# Substitutions in a minibinder against DinB

The target was the bacterial damage-inducible protein DinB.

Target sequence: MLSKDYRYFILEFPLKGENMKTIFHAFAKYNQSVNLSILELTEPLSEEQIMMKTKAFFPSIFETMFHNLLSDLFWLTRFKGVFPESKALAGSEVISLDLRGLKKEYEPEYKKLFQHRRQADETISQLIGEIDENQLNSAVKYKNFKGDEVEGLLWKILLQWFNHQTHHRGQISVLLDMIDVKNDYSSMMNRI

Starting binder sequence: MSRRRSEREEYDEALEEVIDDVQERLGRFADEDERRRGVRRPSDRAIRRRARRHAERILDQLD

All structures and binding outcomes here were computed, and none was checked by experiment.

## The first helix near DinB Lys143 and Arg100

Glu7Ser, in the binder's first helix, left computed binding essentially unchanged. Glu7 had rested against target Lys143 and Gly147 and formed a salt bridge with the lysine, whereas the shorter serine only grazed target Lys146 and Gly147. Binder Gln61 also picked up contact with target Phe57. The salt bridge seemed to be worth little, as is common for charge pairs that compete with water. The starting design remained the parent, meaning the best design so far, on which the next variant was built.

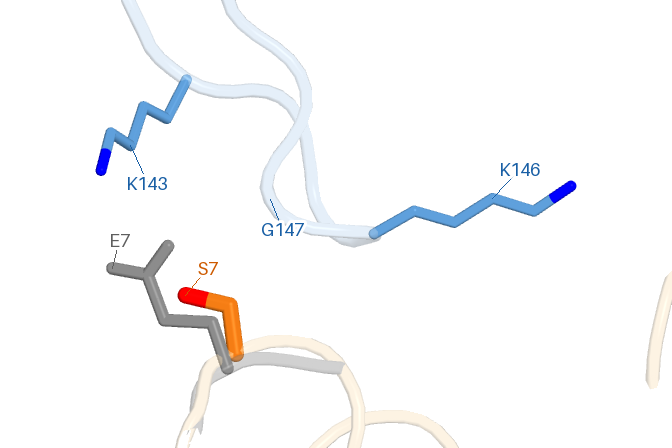
Glu7Ser, with the old side chain in gray, the new one in orange and target Lys143, Lys146 and Gly147 in blue. These views use one predicted model apiece and draw its polar contacts as dashes; the description keeps to bonds found in a majority of the models.

Glu7Pro + Glu10Asp made no real difference to predicted binding either. Proline kept contact with target Gly147 but gave up Lys143, and the aspartate, one methylene shorter than Glu10, traded a salt bridge to target Arg100 for a glancing touch. Neither charge pair appeared essential, and the proline may have been tolerated because it sat near the start of the helix. The parent was kept.

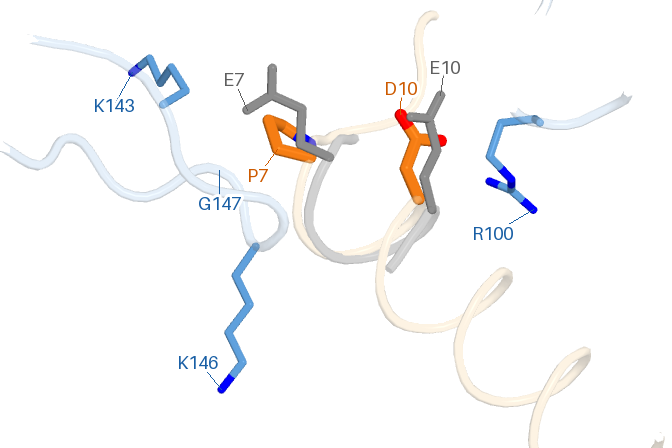
Glu7Pro + Glu10Asp beside target Arg100, Lys143, Lys146 and Gly147.

## The binder's C-terminus and the surface around DinB Phe145

Arg37Ala + Leu59Pro + Asp63Ser was a far poorer predicted binder and was discarded. In the parent, Arg37 in the first helix had no stable target contact, while Leu59 in the second lay against target Phe145. The terminal Asp63 formed a salt bridge with target Arg78 and a hydrogen bond to the Phe145 backbone. The variant could not be placed reliably on DinB, so its contacts were unknown. A helix distorted by proline and the loss of the aspartate were both plausible causes.

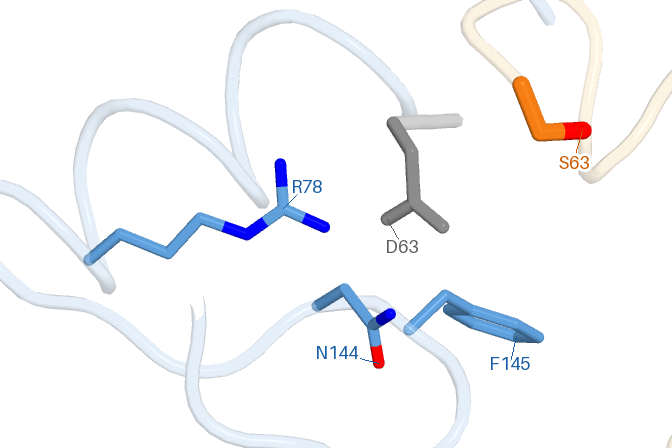
Asp63Ser, with the variant laid onto the parent's pose, near target Arg78, Asn144 and Phe145.

Asp63Leu alone was predicted to diminish binding sharply. Leucine still touched target Asn144 and Phe145, but the salt bridge to Arg78, the hydrogen bond to the Phe145 backbone and the bond from the binder's backbone to target Gln160 all disappeared. Nonpolar contact apparently could not replace this polar anchoring, and the parent kept Asp63.

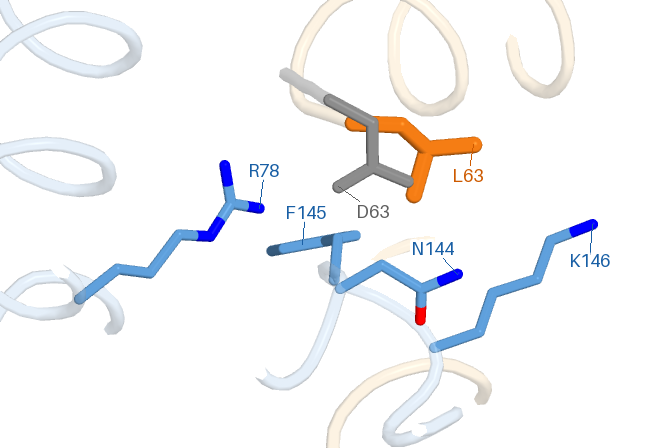
Asp63Leu among target Arg78, Asn144, Phe145 and Lys146.

With Glu10His + Tyr11Trp + Leu62Tyr, computed binding went down steeply, and no trustworthy model of the complex emerged. In the parent, Glu10 paired with target Arg100, Tyr11 leaned on target Phe145 and Lys146, and Leu62 sat in a pocket lined by target His67, Leu70, Ser71, Phe74 and Phe145. Tyrosine may have been too large and polar for that pocket, although the other two substitutions could have contributed. None was carried forward.

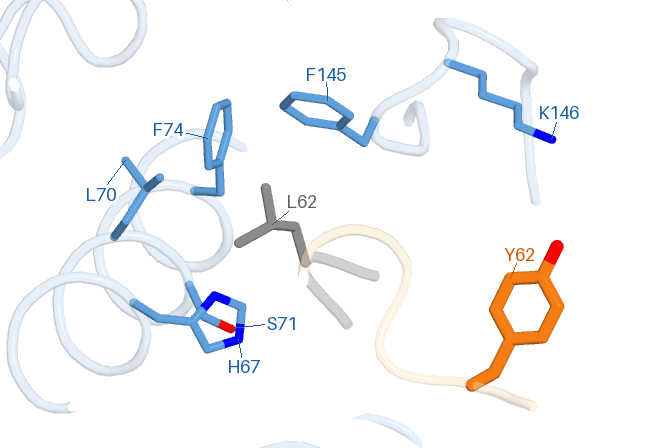
Leu62Tyr, superimposed on the parent's pose, with target His67, Leu70, Ser71, Phe74 and Phe145.

Ala14Phe + Leu62Ile was predicted to boost binding and became the new parent. Ala14, in the first helix, had reached only target Phe145, whereas the phenylalanine ring also reached Leu70, Leu99 and Arg100. Ile62 stayed against target Leu70, Phe74 and Phe145, and its backbone hydrogen bond moved from target Arg78 to Ser71. The two helices now shared more of one hydrophobic patch, a likely source of the gain, though neither substitution was tested alone.

The neighboring contacts shifted too. Binder Asp60 gained a salt bridge to target Lys146, and binder Gln61 settled against target Phe58 while losing its hydrogen bond to His168. Binder Asp63 lost its bridge to target Arg78, which suggested that this particular pair was dispensable.

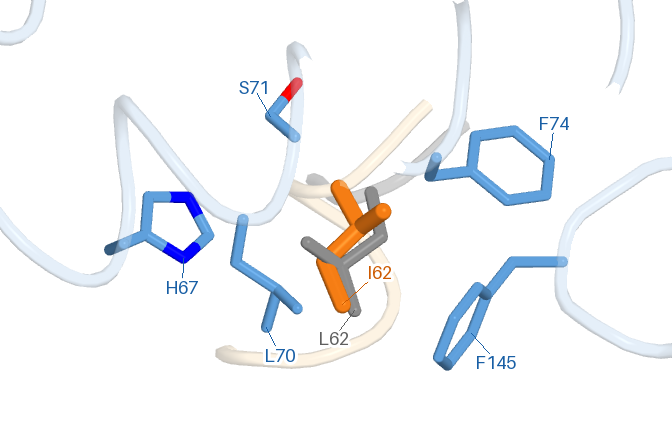
Leu62Ile surrounded by target His67, Leu70, Ser71, Phe74 and Phe145.

Arg5Asp + Ile62Leu gave a poorer predicted binder than the new parent and was dropped. In the binder's N-terminal loop, Asp5 removed a positive charge from the vicinity of target Arg100 and made no lasting contact itself. Restoring Leu62 brought back the earlier arrangement, with its backbone and binder Asp63 both engaging target Arg78. The bridge from binder Asp60 to target Lys146 and the backbone bond from binder Gln61 to target His67 were lost. Since relieving a repulsion should do little harm, the likelier explanation was that beta-branched isoleucine seated the C-terminus better than leucine.

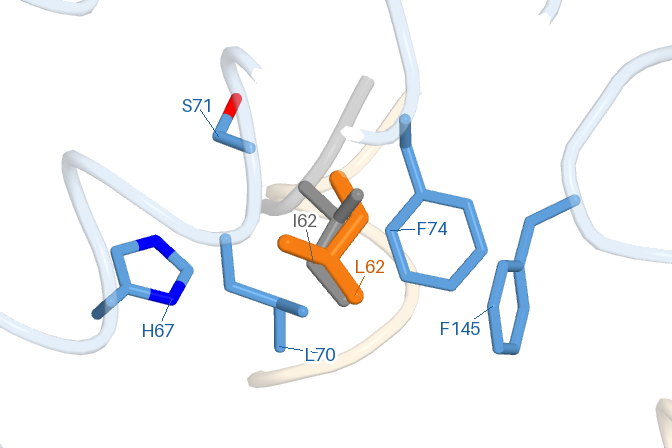
Ile62Leu with target His67, Leu70, Ser71, Phe74 and Phe145.

Arg8Val + Arg57Lys + Asp63Asn sent computed binding far down and left the binder without a dependable placement. In the parent, Arg8 had only brushed target Lys146, Gly147 and Asp148, and Arg57 had rested on target Phe57. Binder Asp63 had touched target Phe74, Trp75 and Phe145 while hydrogen bonding to the Phe145 backbone and Gln160. Asparagine has nearly the shape of aspartate but lacks its charge, so the result fitted a need for a carboxylate side chain, without isolating that effect. The parent stayed as it was.

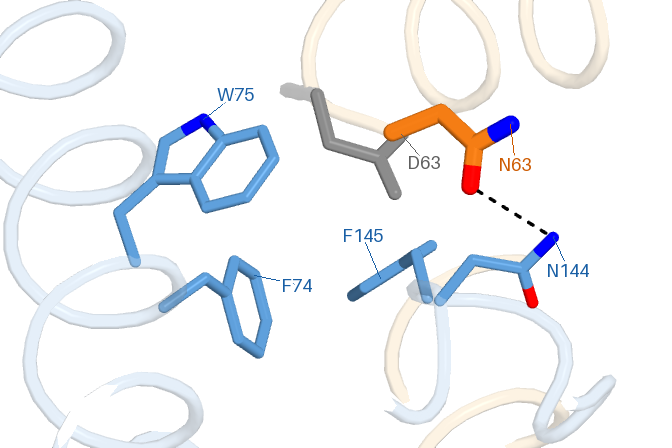
Asp63Asn next to target Phe74, Trp75, Asn144 and Phe145.

Glu17Asp + Gln61Val was also a much poorer predicted binder and was set aside. In the first helix, Asp17 gained a salt bridge to target Arg100 but lost the hydrogen bond that the longer Glu17 had made to the target's Gly101 backbone. Val61 kept its backbone bond to target His164 and touched His67, but it lost the backbone bond to His67 and the contact with target Phe58. Either shortened side chain could have been responsible, and the new charge pair evidently did not compensate.

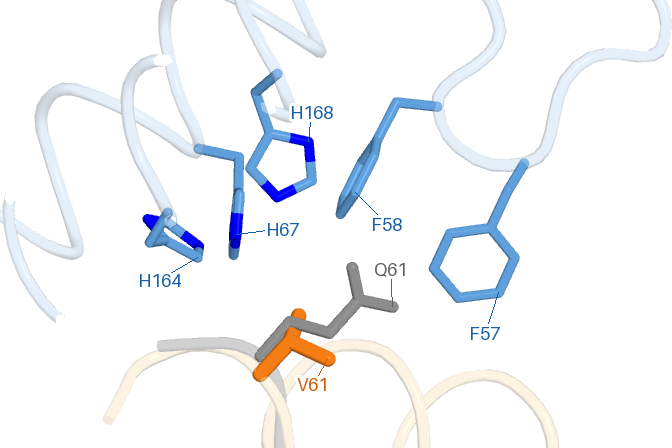
Gln61Val near target Phe57, Phe58, His67, His164 and His168.

## The DinB Phe57 loop and the interface rim

Computed binding went up with Glu13Ala + Asp33Glu + His54Tyr, and all three substitutions passed into the parent. In the first helix, Ala13 exchanged a salt bridge with target Arg100 for simple packing, and Glu33 lost the bridge that Asp33 had made to target Lys55. In the second helix, Tyr54 did what histidine had done, lying against target Phe57 and hydrogen bonding to its backbone. The larger ring may have covered Phe57 better, or alanine may have steadied the helix, but the contacts alone did not explain the gain.

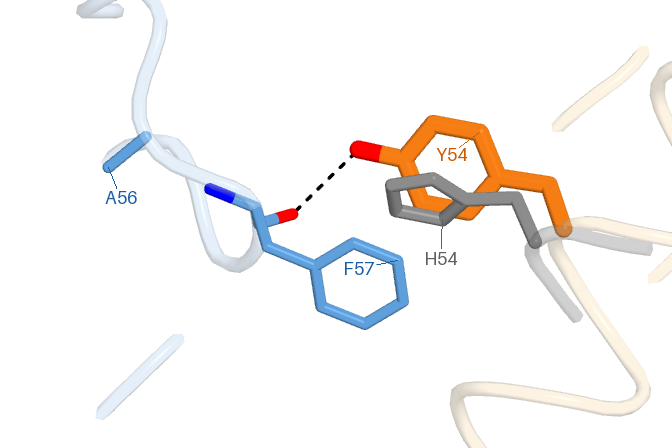
His54Tyr beside target Ala56 and Phe57.

Arg5Asp + Glu7Ser + Arg28Glu was neither a better nor a poorer predicted binder, so the parent was retained. Binder Arg5 and Arg28 had sat near the like charges of target Arg100 and Lys53, respectively, and their acidic replacements found no steady partners. Ser7 made a hydrogen bond to target Lys143 in place of the salt bridge. These peripheral repulsions seemed to cost little. The tolerance of Asp5 here also pointed toward Ile62Leu as the cause of the earlier loss with Arg5Asp + Ile62Leu.

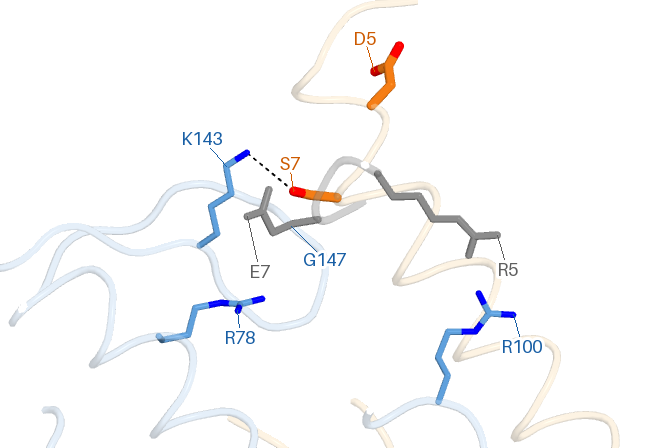
Glu7Ser and Arg5Asp with target Arg78, Arg100, Lys143 and Gly147.

Glu7Ser + Ala46Ser left predicted binding about level and was not adopted. Ser7 touched target Gly147 instead of pairing with Lys143. Position 46, in the binder's second helix, made no persistent target contact as either alanine or serine, so the added hydroxyl had no obvious way to help.

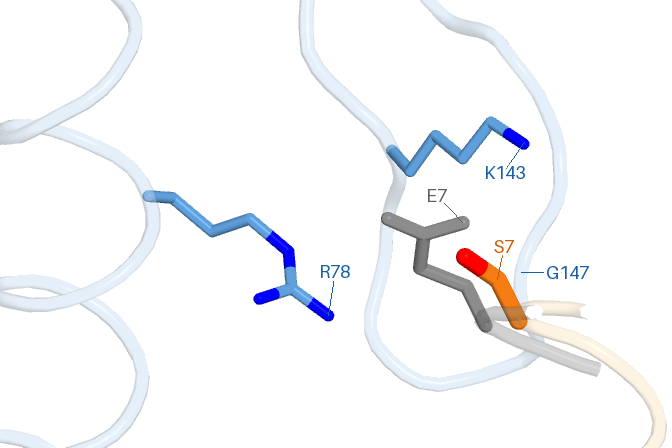
Glu7Ser from the Glu7Ser + Ala46Ser variant, with target Arg78, Lys143 and Gly147.

Glu7Ser by itself, now on the parent carrying Phe14 and Tyr54, again had no appreciable effect on computed binding. The salt bridge to target Lys143 gave way to contact with Gly147, so the bridge looked as expendable as it had in the starting design. The parent kept Glu7.

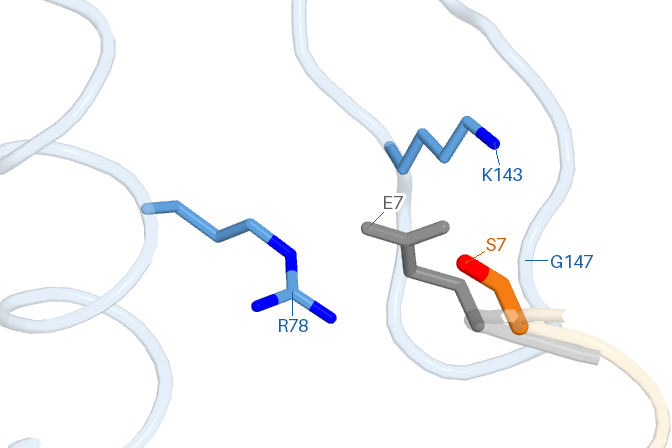
The single Glu7Ser substitution near target Arg78, Lys143 and Gly147.

For Glu7Ser + Glu9Arg, computed binding held steady and the parent did not change. Ser7 hydrogen bonded to target Lys143 and touched Gly147, while binder position 9 had no stable partner with either charge. A new salt bridge elsewhere, between binder Asp21 and target Lys104, brought no net benefit.

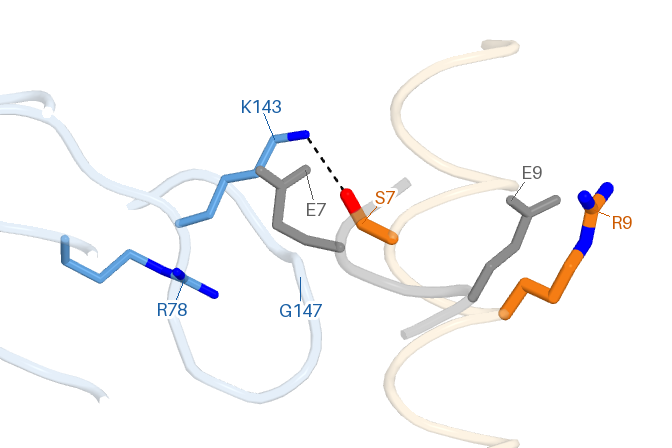
Glu7Ser + Glu9Arg with target Arg78, Lys143 and Gly147.

Phe29Glu was a better predicted binder and took over as the parent. Although Phe29, in the first helix, had touched target Thr54 and Lys55 in the starting design, it no longer made a steady contact, and neither did the glutamate. Farther away, binder Glu17 gained a salt bridge to target Arg100, and binder Ile62 shifted its packing from target Ser71 to His67. No direct contact explained the improvement. Replacing an unused hydrophobic ring with a soluble, helix-friendly residue may have favored the binder's fold, or the negative charge may have suited this lysine-bearing side of DinB.

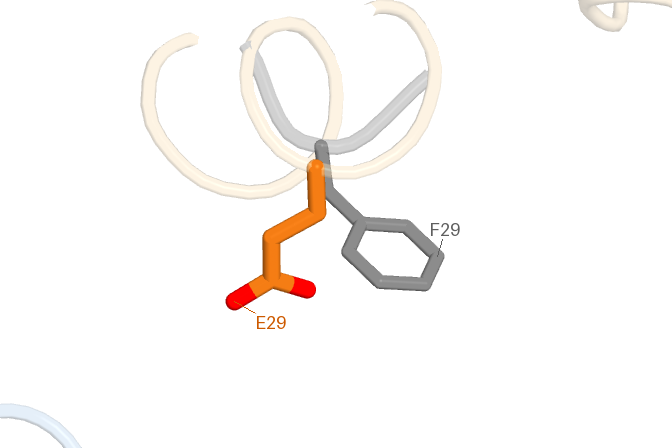
Phe29Glu, with no target residue close enough to be drawn.

## The DinB histidine cluster and the Arg100 loop

Asp21Tyr + Gln61Asn was predicted to diminish binding greatly and was rejected. Binder Asp21 had bridged target Lys103 and Lys104, despite lying near target Glu63 and Glu107. Tyrosine replaced those bridges with a hydrogen bond to Glu63. Asn61 formed side-chain hydrogen bonds to target His67, His164 and His168 but, like valine before it, lost the Phe58 contact and the backbone bond to His67. Binder Phe14 also came away from target Leu70, and binder Glu17 from target Arg100. The new hydrogen bonds seemed to come at the expense of the wider fit, though the blame could not be assigned to one substitution.

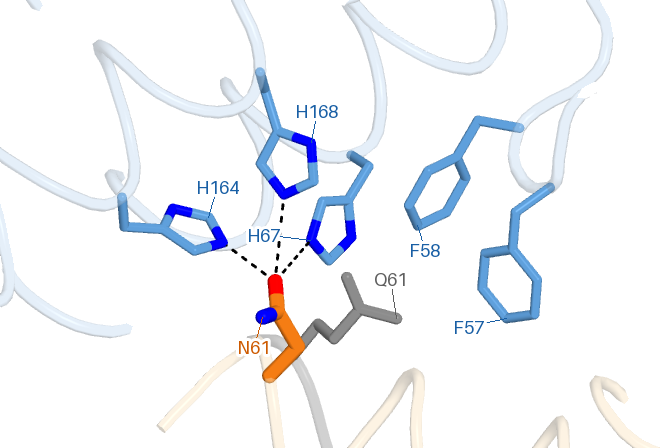
Gln61Asn among target Phe57, Phe58, His67, His164 and His168.

With Phe14Glu + Glu17His, computed binding went down by a wide margin, and the parent stood. Phe14 had covered target Leu70, Leu99, Arg100 and Phe145, whereas glutamate merely skimmed the last two. His17 kept neither the salt bridge to target Arg100 nor the hydrogen bond to the Gly101 backbone. Binder Glu7 and Arg8 also lost polar links to target Lys143 and Lys146, respectively. Putting a charge on the hydrophobic patch while removing the adjacent polar anchor probably loosened this whole stretch of helix.

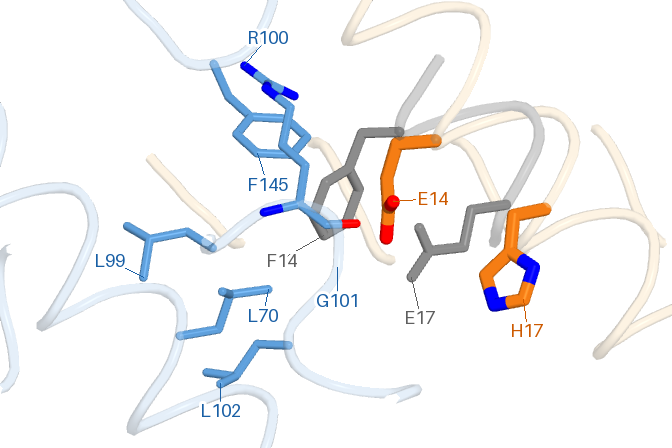
Phe14Glu + Glu17His facing target Leu70, Leu99, Arg100, Gly101 and Phe145.

## The interface as a whole

The best design carried Glu13Ala + Ala14Phe + Phe29Glu + Asp33Glu + His54Tyr + Leu62Ile. It was a far better predicted binder than the starting design, and its interface was modelled with confidence.

Final binder sequence: MSRRRSEREEYDAFLEEVIDDVQERLGREADEEERRRGVRRPSDRAIRRRARRYAERILDQID

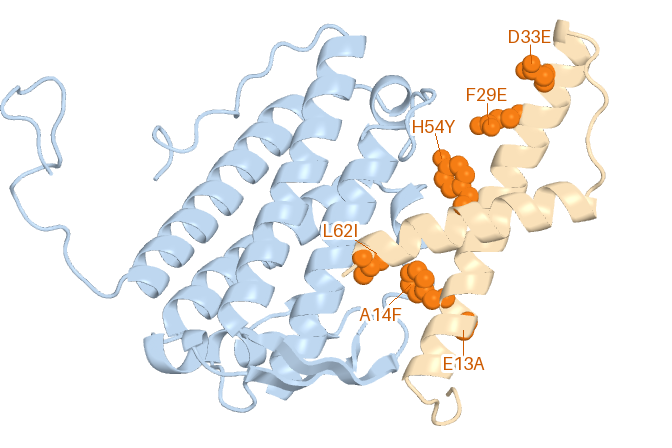
The final complex, with DinB in pale blue, the binder in pale orange and the side chains that differ from the start as orange spheres.

The predictions favored a hydrophobic center around target Leu70, Phe74 and Phe145, served by an aromatic ring at binder position 14 and isoleucine at 62, with Tyr11 and Leu59 alongside. A second patch, at target Phe57 and Phe58, was covered by an aromatic residue at binder position 54 together with Arg57, Ile58 and Gln61. Around these, the favored polar residues were Asp63 at the binder's terminus, glutamine at 61 and the acidic Glu17 and Asp21 facing target Arg100, Lys103 and Lys104. Of these positions, only 63 was tested by a single substitution, so the other preferences rested on combined changes or on contacts alone.

At the periphery, the predictions tolerated the changes tried at binder positions 5, 7, 9, 28 and 46, and preferred glutamate to an idle phenylalanine at 29. They argued most directly against replacing Asp63, and more tentatively against proline at 59, tyrosine at 21 or 62, a charge at 14 and shorter side chains at 17 or 61. Overall, they favored keeping the hydrophobic center and the C-terminus seated over adding salt bridges or hydrogen bonds.